Q: The target is a cysteine desulfurase from Aerococcaceae: MAFVEQAKLAGFDRVFKVSPNCKPYTLRDNGFVETKGGNYLYKRELKSTHRSGLVLKVTVDHEIEVLKISLVTSNGLQTVNVNNLANNEMVKEKINFIFDGFIDRNVLVEL

The starting binder is a nanobody: QVQLVESGGGLVQAGGSLRLSCAASGFTISNSQMGWYRQAPGKQRELVAAIFRRDVTLYADFVKGRFTISRGNAKNTVYLQMNSLSVEDTAVYYCATLYRPSRSPSYRRYWGQGTQVTVSS

Computed backbone of the complex, before any changes:
């Protein structure tokens, strides 16, 4: 998956951009970890009632301009569209809660 | 309750100017993302301009420096100054906010009713 200026997670109709107010300290304060390549990676495990291991990933590039957003299996090998999951309401709520927190704390803006 | 009321639309000749206003009630605009969108007949609604915290702004590419979004905190109002208008700017213009009401778990997008801008040649 390539970096983009405007990211949409598959299965959601919300569109996000890195906040113009986002700085390196903003990312660190919000659980992002600097990668070997200088990018910033957020990973959050999401548990469902069926114990499927899902991880929300958000990556911001080293210049803090472009991002990727994906939902993957816990082993990291497969991208998941939330709409392909049975009983996905709790997972969607958790993901939307995380996105809204990123808006609150100047990580993202929603277009 | 959150309300957005647009005004300032109308008929204007190409090359002319208009200033749109969006009066907000039920919340204070200083901490909210505010934006202007437009929808021309047969087209999808599209972002024109947004203003974020610390008055950081974002403009659609088609604006090309002709429009300016600003905020008047004393009047709880967001403005769109539109200069050098062309026929292609004819649309209904909508004010919007992304706002999380007190004790709400989630942000909601709220829209005004829209104001018509018509640019004649």
């Amino acid at each position: 998956m390539a970096f983009v200026e405007q990211a949409k997670l598959a299965g959601f109709d919300r569109v996000f951009k890195v906040s113009p107010n986002c700085k390196p300290y903003t990312l660190r304060d919000n659980g992002f970890v600097e990668t070997k390549g200088g990018n910033y990676l957020y990973k959050r495990e999401l548990k469902s009632t069926h114990r499927s291991g899902l991880v929300l990933k958000v990556t911001v590039d080293h210049e803090i301009e472009v991002l990727k957003i994906s939902l993957v299996t816990s082993n990291g090998l497969q991208t998941v569209n939330v709409n392909n999951l049975a009983n996905n309401e709790m997972v969607k709520e958790k993901i939307n809660f995380i996105f809204d927190g990123f808006i609150d704390r100047n990580v993202l803006v929603e277009l | 309750q959150v309300q957005l009321v647009e005004s300032g639309g109308g008929l204007v000749q190409a090359g002319g100017s208009l200033r749109l206003s969006c009066a907000a009630s039920g919340f204070t605009i200083s901490n909210s993302q505010m934006g202007w969108y437009r929808q021309a007949p047969g087209k999808q609604r599209e972002l024109v301009a947004a203003i974020f915290r610390r008055d950081v702004t974002l403009y659609a590419d088609f604006v090309k420096g002709r429009f300016t979004i600003s905020r008047g905190n004393a009047k709880n109002t967001v403005y769109l100054q539109m200069n050098s208008l062309s026929v292609e700017d004819t649309a209904v213009y909508y004010c919007a906010t992304l706002y999380r009401p007190s004790r709400s778990p989630s942000y909601r997008r709220y829209w005004g009713q829209g104001t018509q801008v018509t640019v004649s040649s």

How does it sit on the target?

A: All structures and outcomes here are computed predictions, not assay results. Numbering runs sequentially along each chain, without an antibody scheme.

In the binder's CDR3, Y107 lies against the target's helical D100, I103 and D104, hydrogen bonding to D104 and, through its own backbone, to D100. Binder R100 forms a salt bridge with D104, while L98 meets target I103 and E110. Binder R109 and CDR1's Q33 hydrogen bond to the backbone at the target's C-terminal end. In CDR2, F52, V56 and L58 cover target K17, P20, V109 and L111, and R53 adds hydrogen bonds.

Each candidate is compared with the template, the best design so far.

Q: Is predicted binding increased, decreased or unchanged by L58D with Y107P?

A: Greatly decreased, with no reliable pose. Binder L58 rests against target K17 and L111, and aspartate removes that nonpolar surface. Proline takes away both Y107's ring and its backbone NH. Either mutation could be responsible.

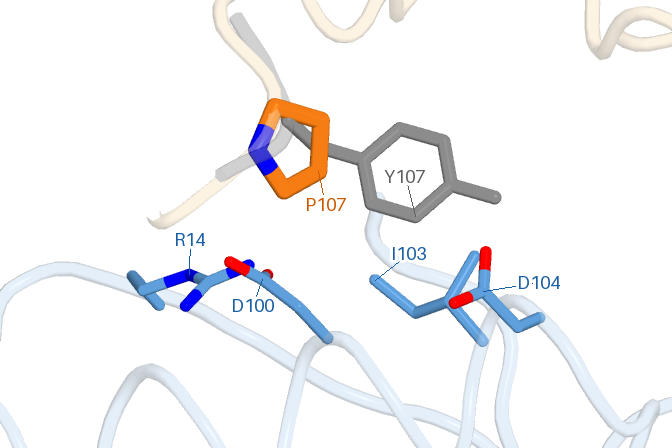
Y107P overlaid on the template's pose, with the old side chain gray, the new one orange, and target R14, D100, I103 and D104 blue. Each close-up shows one of several predicted models, with close polar atoms joined by dashes; only those that persist from model to model count as bonds in the text.

Q: Does R109D leave binding intact?

A: No, predicted binding is badly impaired, and the binder's placement becomes uncertain. Arginine hydrogen bonds to the backbone of target E110 and L111. Aspartate cannot donate such bonds, and nearby E110 probably repels it.

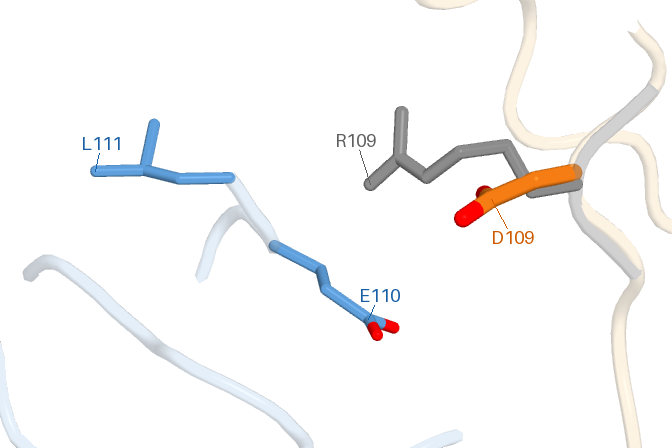
R109D overlaid on the template's pose, beside target E110 and L111.

Q: Does R53K weaken or strengthen binding?

A: Neither; it is predicted to hold about steady, so the template stays. Lysine keeps the bond from its own backbone to target N21 and another to the backbone of D104, but loses the one to N106. That bond appears dispensable here.

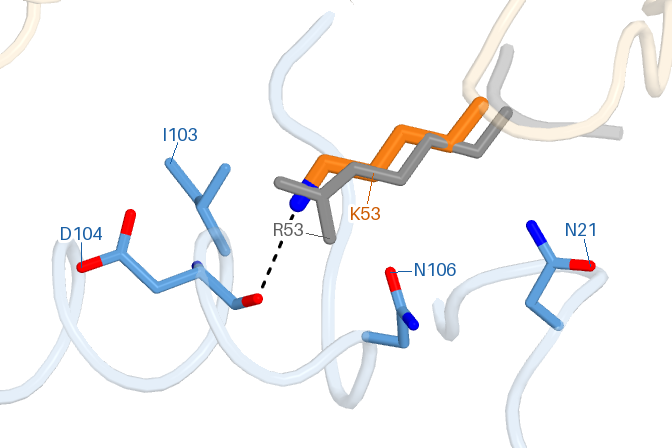
R53K among target N21, I103, D104 and N106.

Q: Does the Y107T candidate bind less or more avidly than the template?

A: Far less avidly in the prediction, with no convincing pose. Threonine keeps a hydroxyl but is probably too short to span target D100, I103 and D104 as tyrosine does.

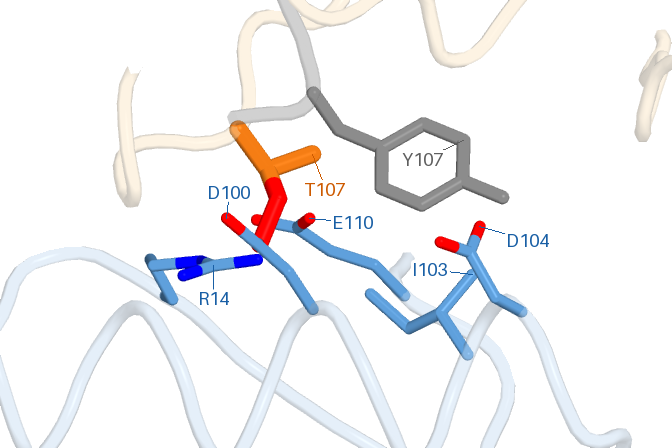
Y107T with target R14, D100, I103, D104 and E110.

Q: Does V56D weaken the interaction?

A: Yes, the modelled interaction weakens sharply, and no dependable pose emerges. Valine sits against target P20, whose nonpolar ring presumably offers nothing to repay the cost of stripping water from aspartate.

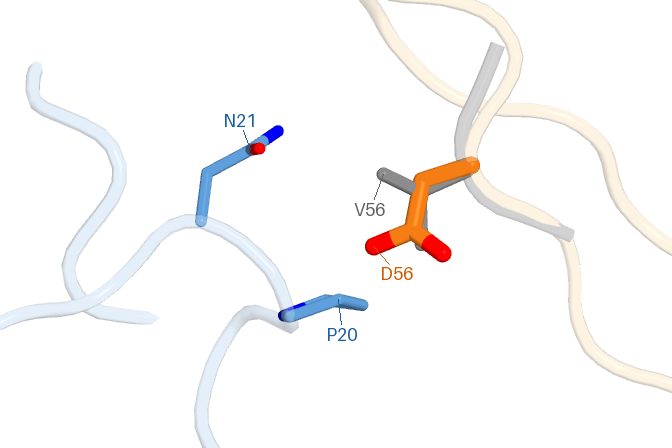
V56D overlaid on the template's pose, near target P20 and N21.

Q: Is L98V with R103V expected to improve, impair or maintain binding?

A: It is expected to improve binding greatly, and both CDR3 mutations enter the template. The shorter valine at 98 keeps contact with target E110 but gives up I103. Binder position 103 has no lasting target contact before or after. These contacts don't explain the gain, and neither mutation can be credited alone.

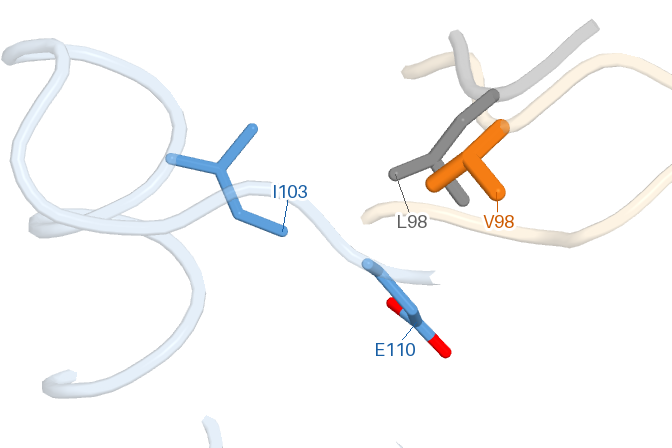
L98V beside target I103 and E110.

Q: How would you classify the effect of R109K on binding?

A: Predicted binding is increased, and R109K joins the template. Arginine by now bonds only to the backbone of target L111, and lysine does the same. The binder's framework residue L47 also gains contact with L111. Perhaps the smaller cation lets the target's end settle closer.

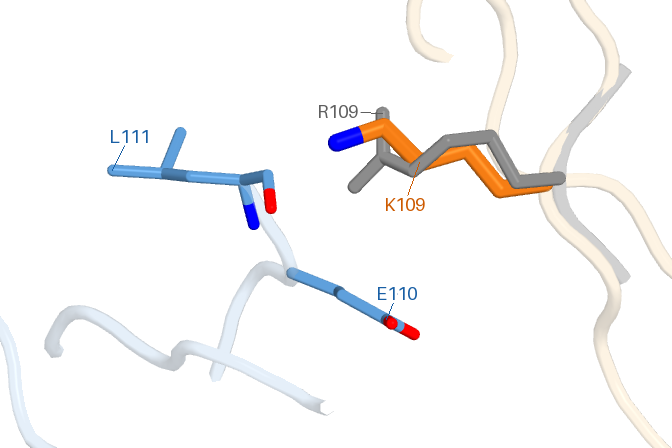
R109K beside target E110 and L111.

Q: Does binding stay intact with Y107F?

A: No, computed binding is impaired, so tyrosine stays. Phenylalanine still covers target D100, I103 and D104, but the hydrogen bond to D104 and the backbone bond to D100 both disappear. Given threonine's larger loss, the ring seems to provide the footing and the hydroxyl to secure it.

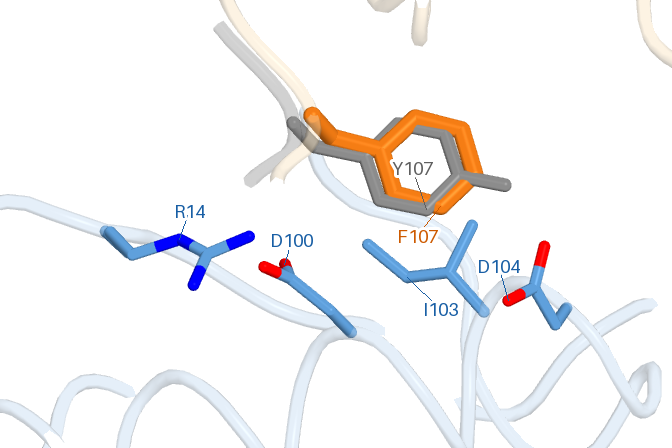
Y107F with target R14, D100, I103 and D104.

Q: Do R54L and P105I together weaken or strengthen binding?

A: They weaken predicted binding severely, leaving the pose unresolved. Binder R54 only grazes target N21, and P105 only brushes D100, so direct contacts explain little. Losing CDR2 charge or CDR3 rigidity might matter.

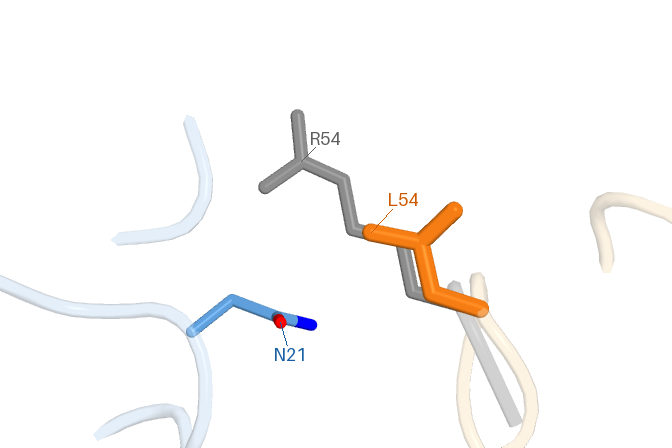
R54L overlaid on the template's pose, near target N21.

Q: Would R53G bind less or more avidly than the template?

A: Much less avidly, by prediction, and without a clear pose. In this template, R53 bonds to target N21, N106 and the backbone of I103. Glycine removes the side chain and may loosen the loop. Since lysine is tolerated in the starting design, reach and positive charge plausibly count.

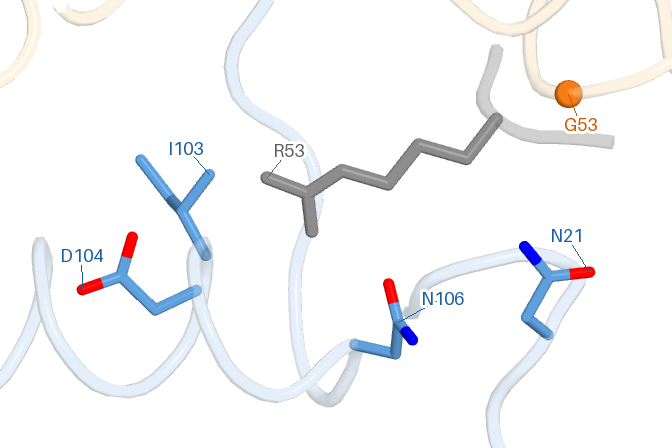
R53G among target N21, I103, D104 and N106.

Q: Does S106P weaken the interaction?

A: Yes, the predicted interaction is far weaker, with no trustworthy placement. Serine hardly reaches target D100, but it neighbours the binder's Y107. Proline may restrict the backbone in a way that displaces that tyrosine.

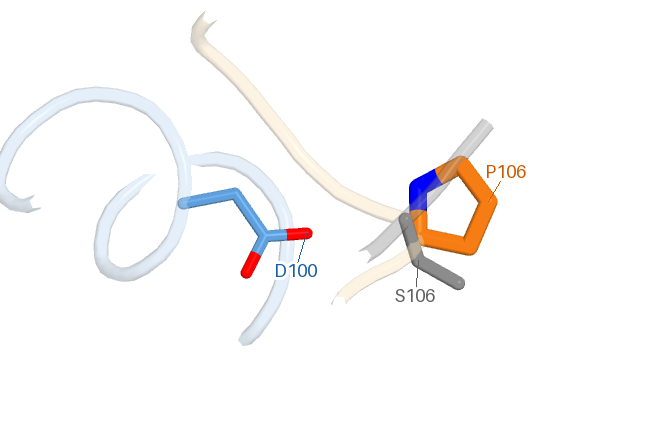
S106P overlaid on the template's pose, near target D100.

Q: What is the estimate for V98L with S104P: improved, impaired or maintained?

A: Binding is predicted to be heavily impaired, and the pose is uncertain. Binder V98 touches target E110, while S104 has no stable partner. Leucine at 98 permits a pose in the starting design, so proline may be distorting CDR3, though this pair cannot separate the effects.

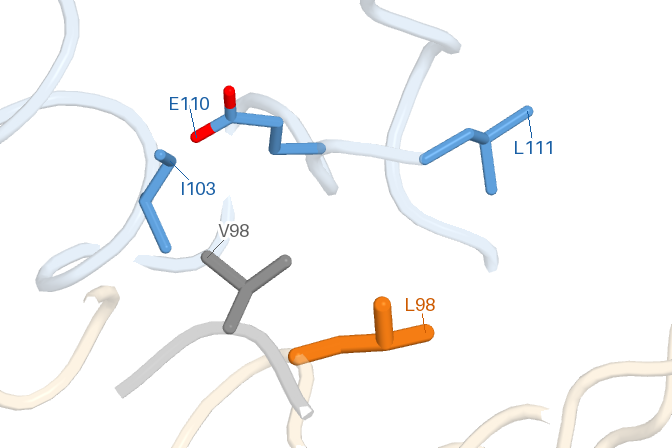
V98L with target I103, E110 and L111.

Q: On the current template, does V56D leave binding increased, decreased or unchanged?

A: Greatly decreased in the prediction, again without a reliable pose. The CDR3 changes apparently cannot offset placing a charge against target P20.

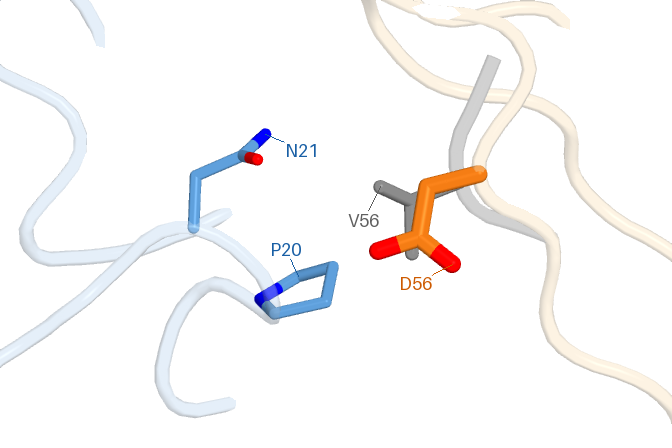
V56D overlaid on the current template's pose, near target P20 and N21.

Q: Do R54F and L58F leave binding intact?

A: No, modelled binding suffers badly, with no credible placement. Binder R54 only skims target N21, whereas L58 fits against K17 and L111. A rigid ring could crowd that fit, but this candidate also loses R54, as an earlier weakened one does, so the cause is unclear.

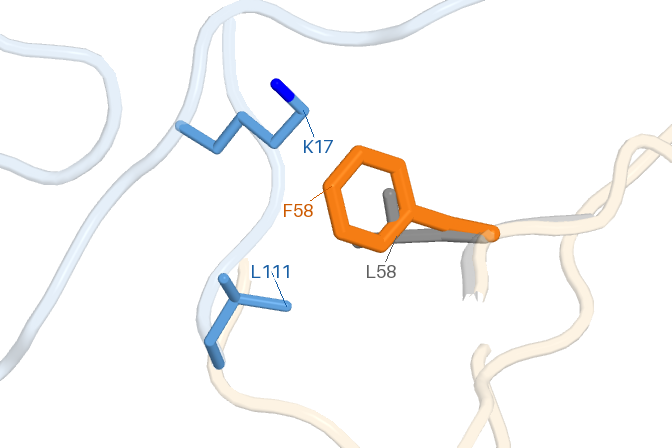
L58F overlaid on the template's pose, beside target K17 and L111.

Q: Does F52Y strengthen or weaken binding?

A: It weakens predicted binding greatly. Tyrosine still meets target P20 and V109 but loses L111, as does the binder's L47. The added hydroxyl probably suits this nonpolar patch poorly and shifts the surrounding packing.

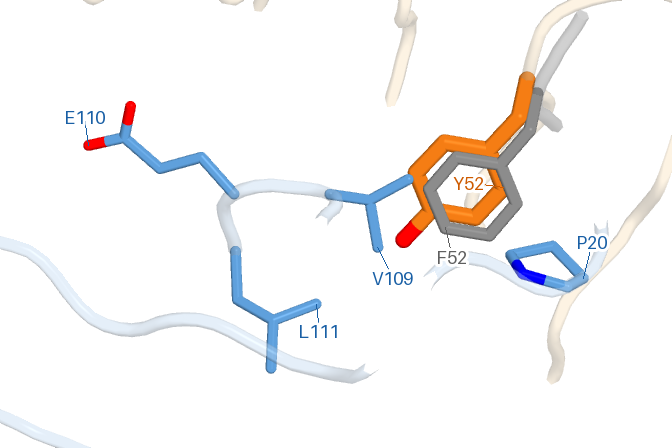
F52Y with target P20, V109, E110 and L111.

Q: With Q33P and L58R, does the candidate bind less or more avidly?

A: Far less avidly, as computed, and no firm pose emerges. Proline cannot reproduce glutamine's hydrogen bond to the backbone of target E110. Arginine at 58 brings positive charge toward target K17 and replaces a nonpolar partner for L111. Either could account for the loss.

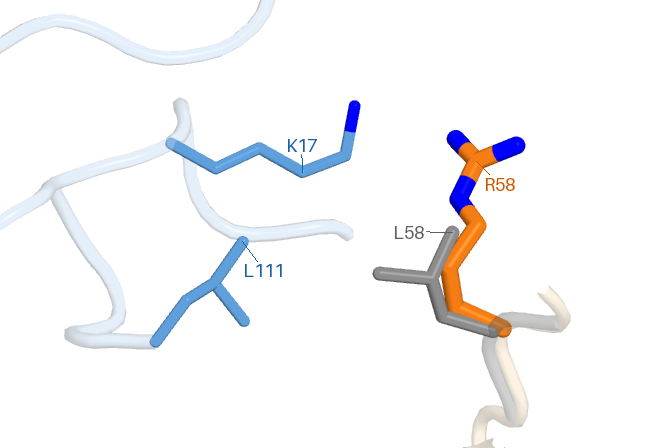
L58R overlaid on the template's pose, beside target K17 and L111.

Q: Does R53Y with V98Y weaken the interaction?

A: Yes, it is predicted to be much weaker, with the pose in doubt. Tyrosine at 53 may miss arginine's bonds to target I103 and N106, while at 98 it may overfill the space beside E110. Their contributions cannot be separated.

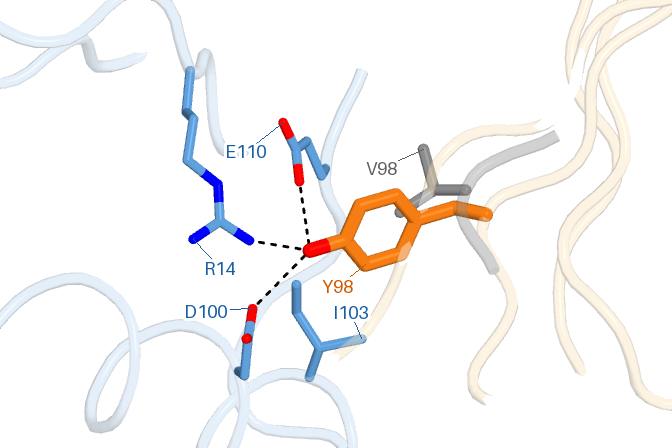
V98Y with target R14, D100, I103 and E110.

Q: Is V56S with V98L likely to improve, impair or maintain binding?

A: It is expected to impair binding greatly. Serine still touches target P20, though with less nonpolar surface. Leucine keeps target E110 and regains I103, yet binder L47 loses L111. Reaching I103 evidently does not guarantee a better fit, although neither mutation is isolated here.

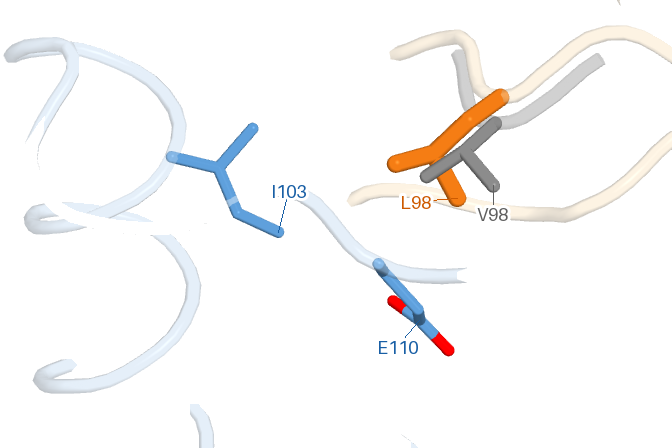
V98L beside target I103 and E110.

Q: How would you classify binding after R53K with S106P?

A: Sharply decreased in the prediction, with no settled pose. Binder R53 bonds to target N21, I103 and N106, while S106 scarcely meets D100. Even so, proline is the likelier cause: alone it produces a large loss, whereas R53K is about neutral in the starting design.

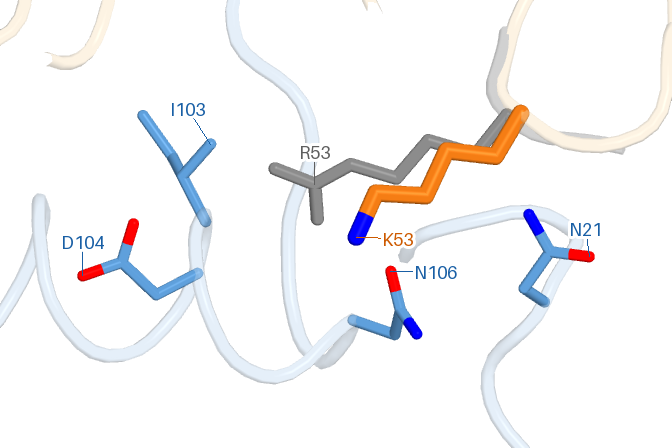
R53K overlaid on the template's pose, among target N21, I103, D104 and N106.

Q: Which design comes out best overall?

A: The one carrying L98V, R103V and R109K: QVQLVESGGGLVQAGGSLRLSCAASGFTISNSQMGWYRQAPGKQRELVAAIFRRDVTLYADFVKGRFTISRGNAKNTVYLQMNSLSVEDTAVYYCATVYRPSVSPSYRKYWGQGTQVTVSS

It is predicted to bind far better than the start, with moderate confidence in the modelled interface.

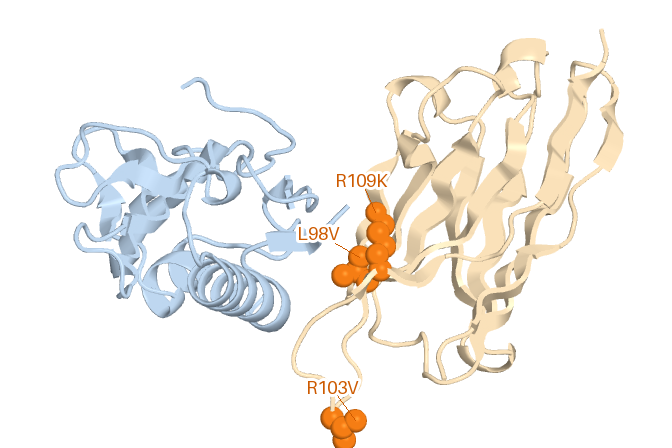
The final complex, with the target pale blue, the binder pale orange, and the side chains changed by L98V, R103V and R109K as orange spheres.

Q: What does this target want from a binder?

A: Against the target's acidic helix, the predictions favor tyrosine at binder position 107, with both ring and hydroxyl. They favor long, positive hydrogen bond donors at binder positions 53 and 109: arginine or probably lysine at 53, and preferably lysine at 109. Binder Q33 and R100 supply further polar contacts, though neither is tested alone.

Around target P20, V109 and L111, they favor the nonpolar surface of binder F52, V56, L58 and L47. Valines at binder positions 98 and 103 are favored as a pair.

They argue against aspartate at binder positions 56 or 109, tyrosine at 52, glycine at 53 and proline at 106. Replacing R54 or L58, enlarging V98 or adding other prolines also looks risky, but that evidence comes only from paired mutations.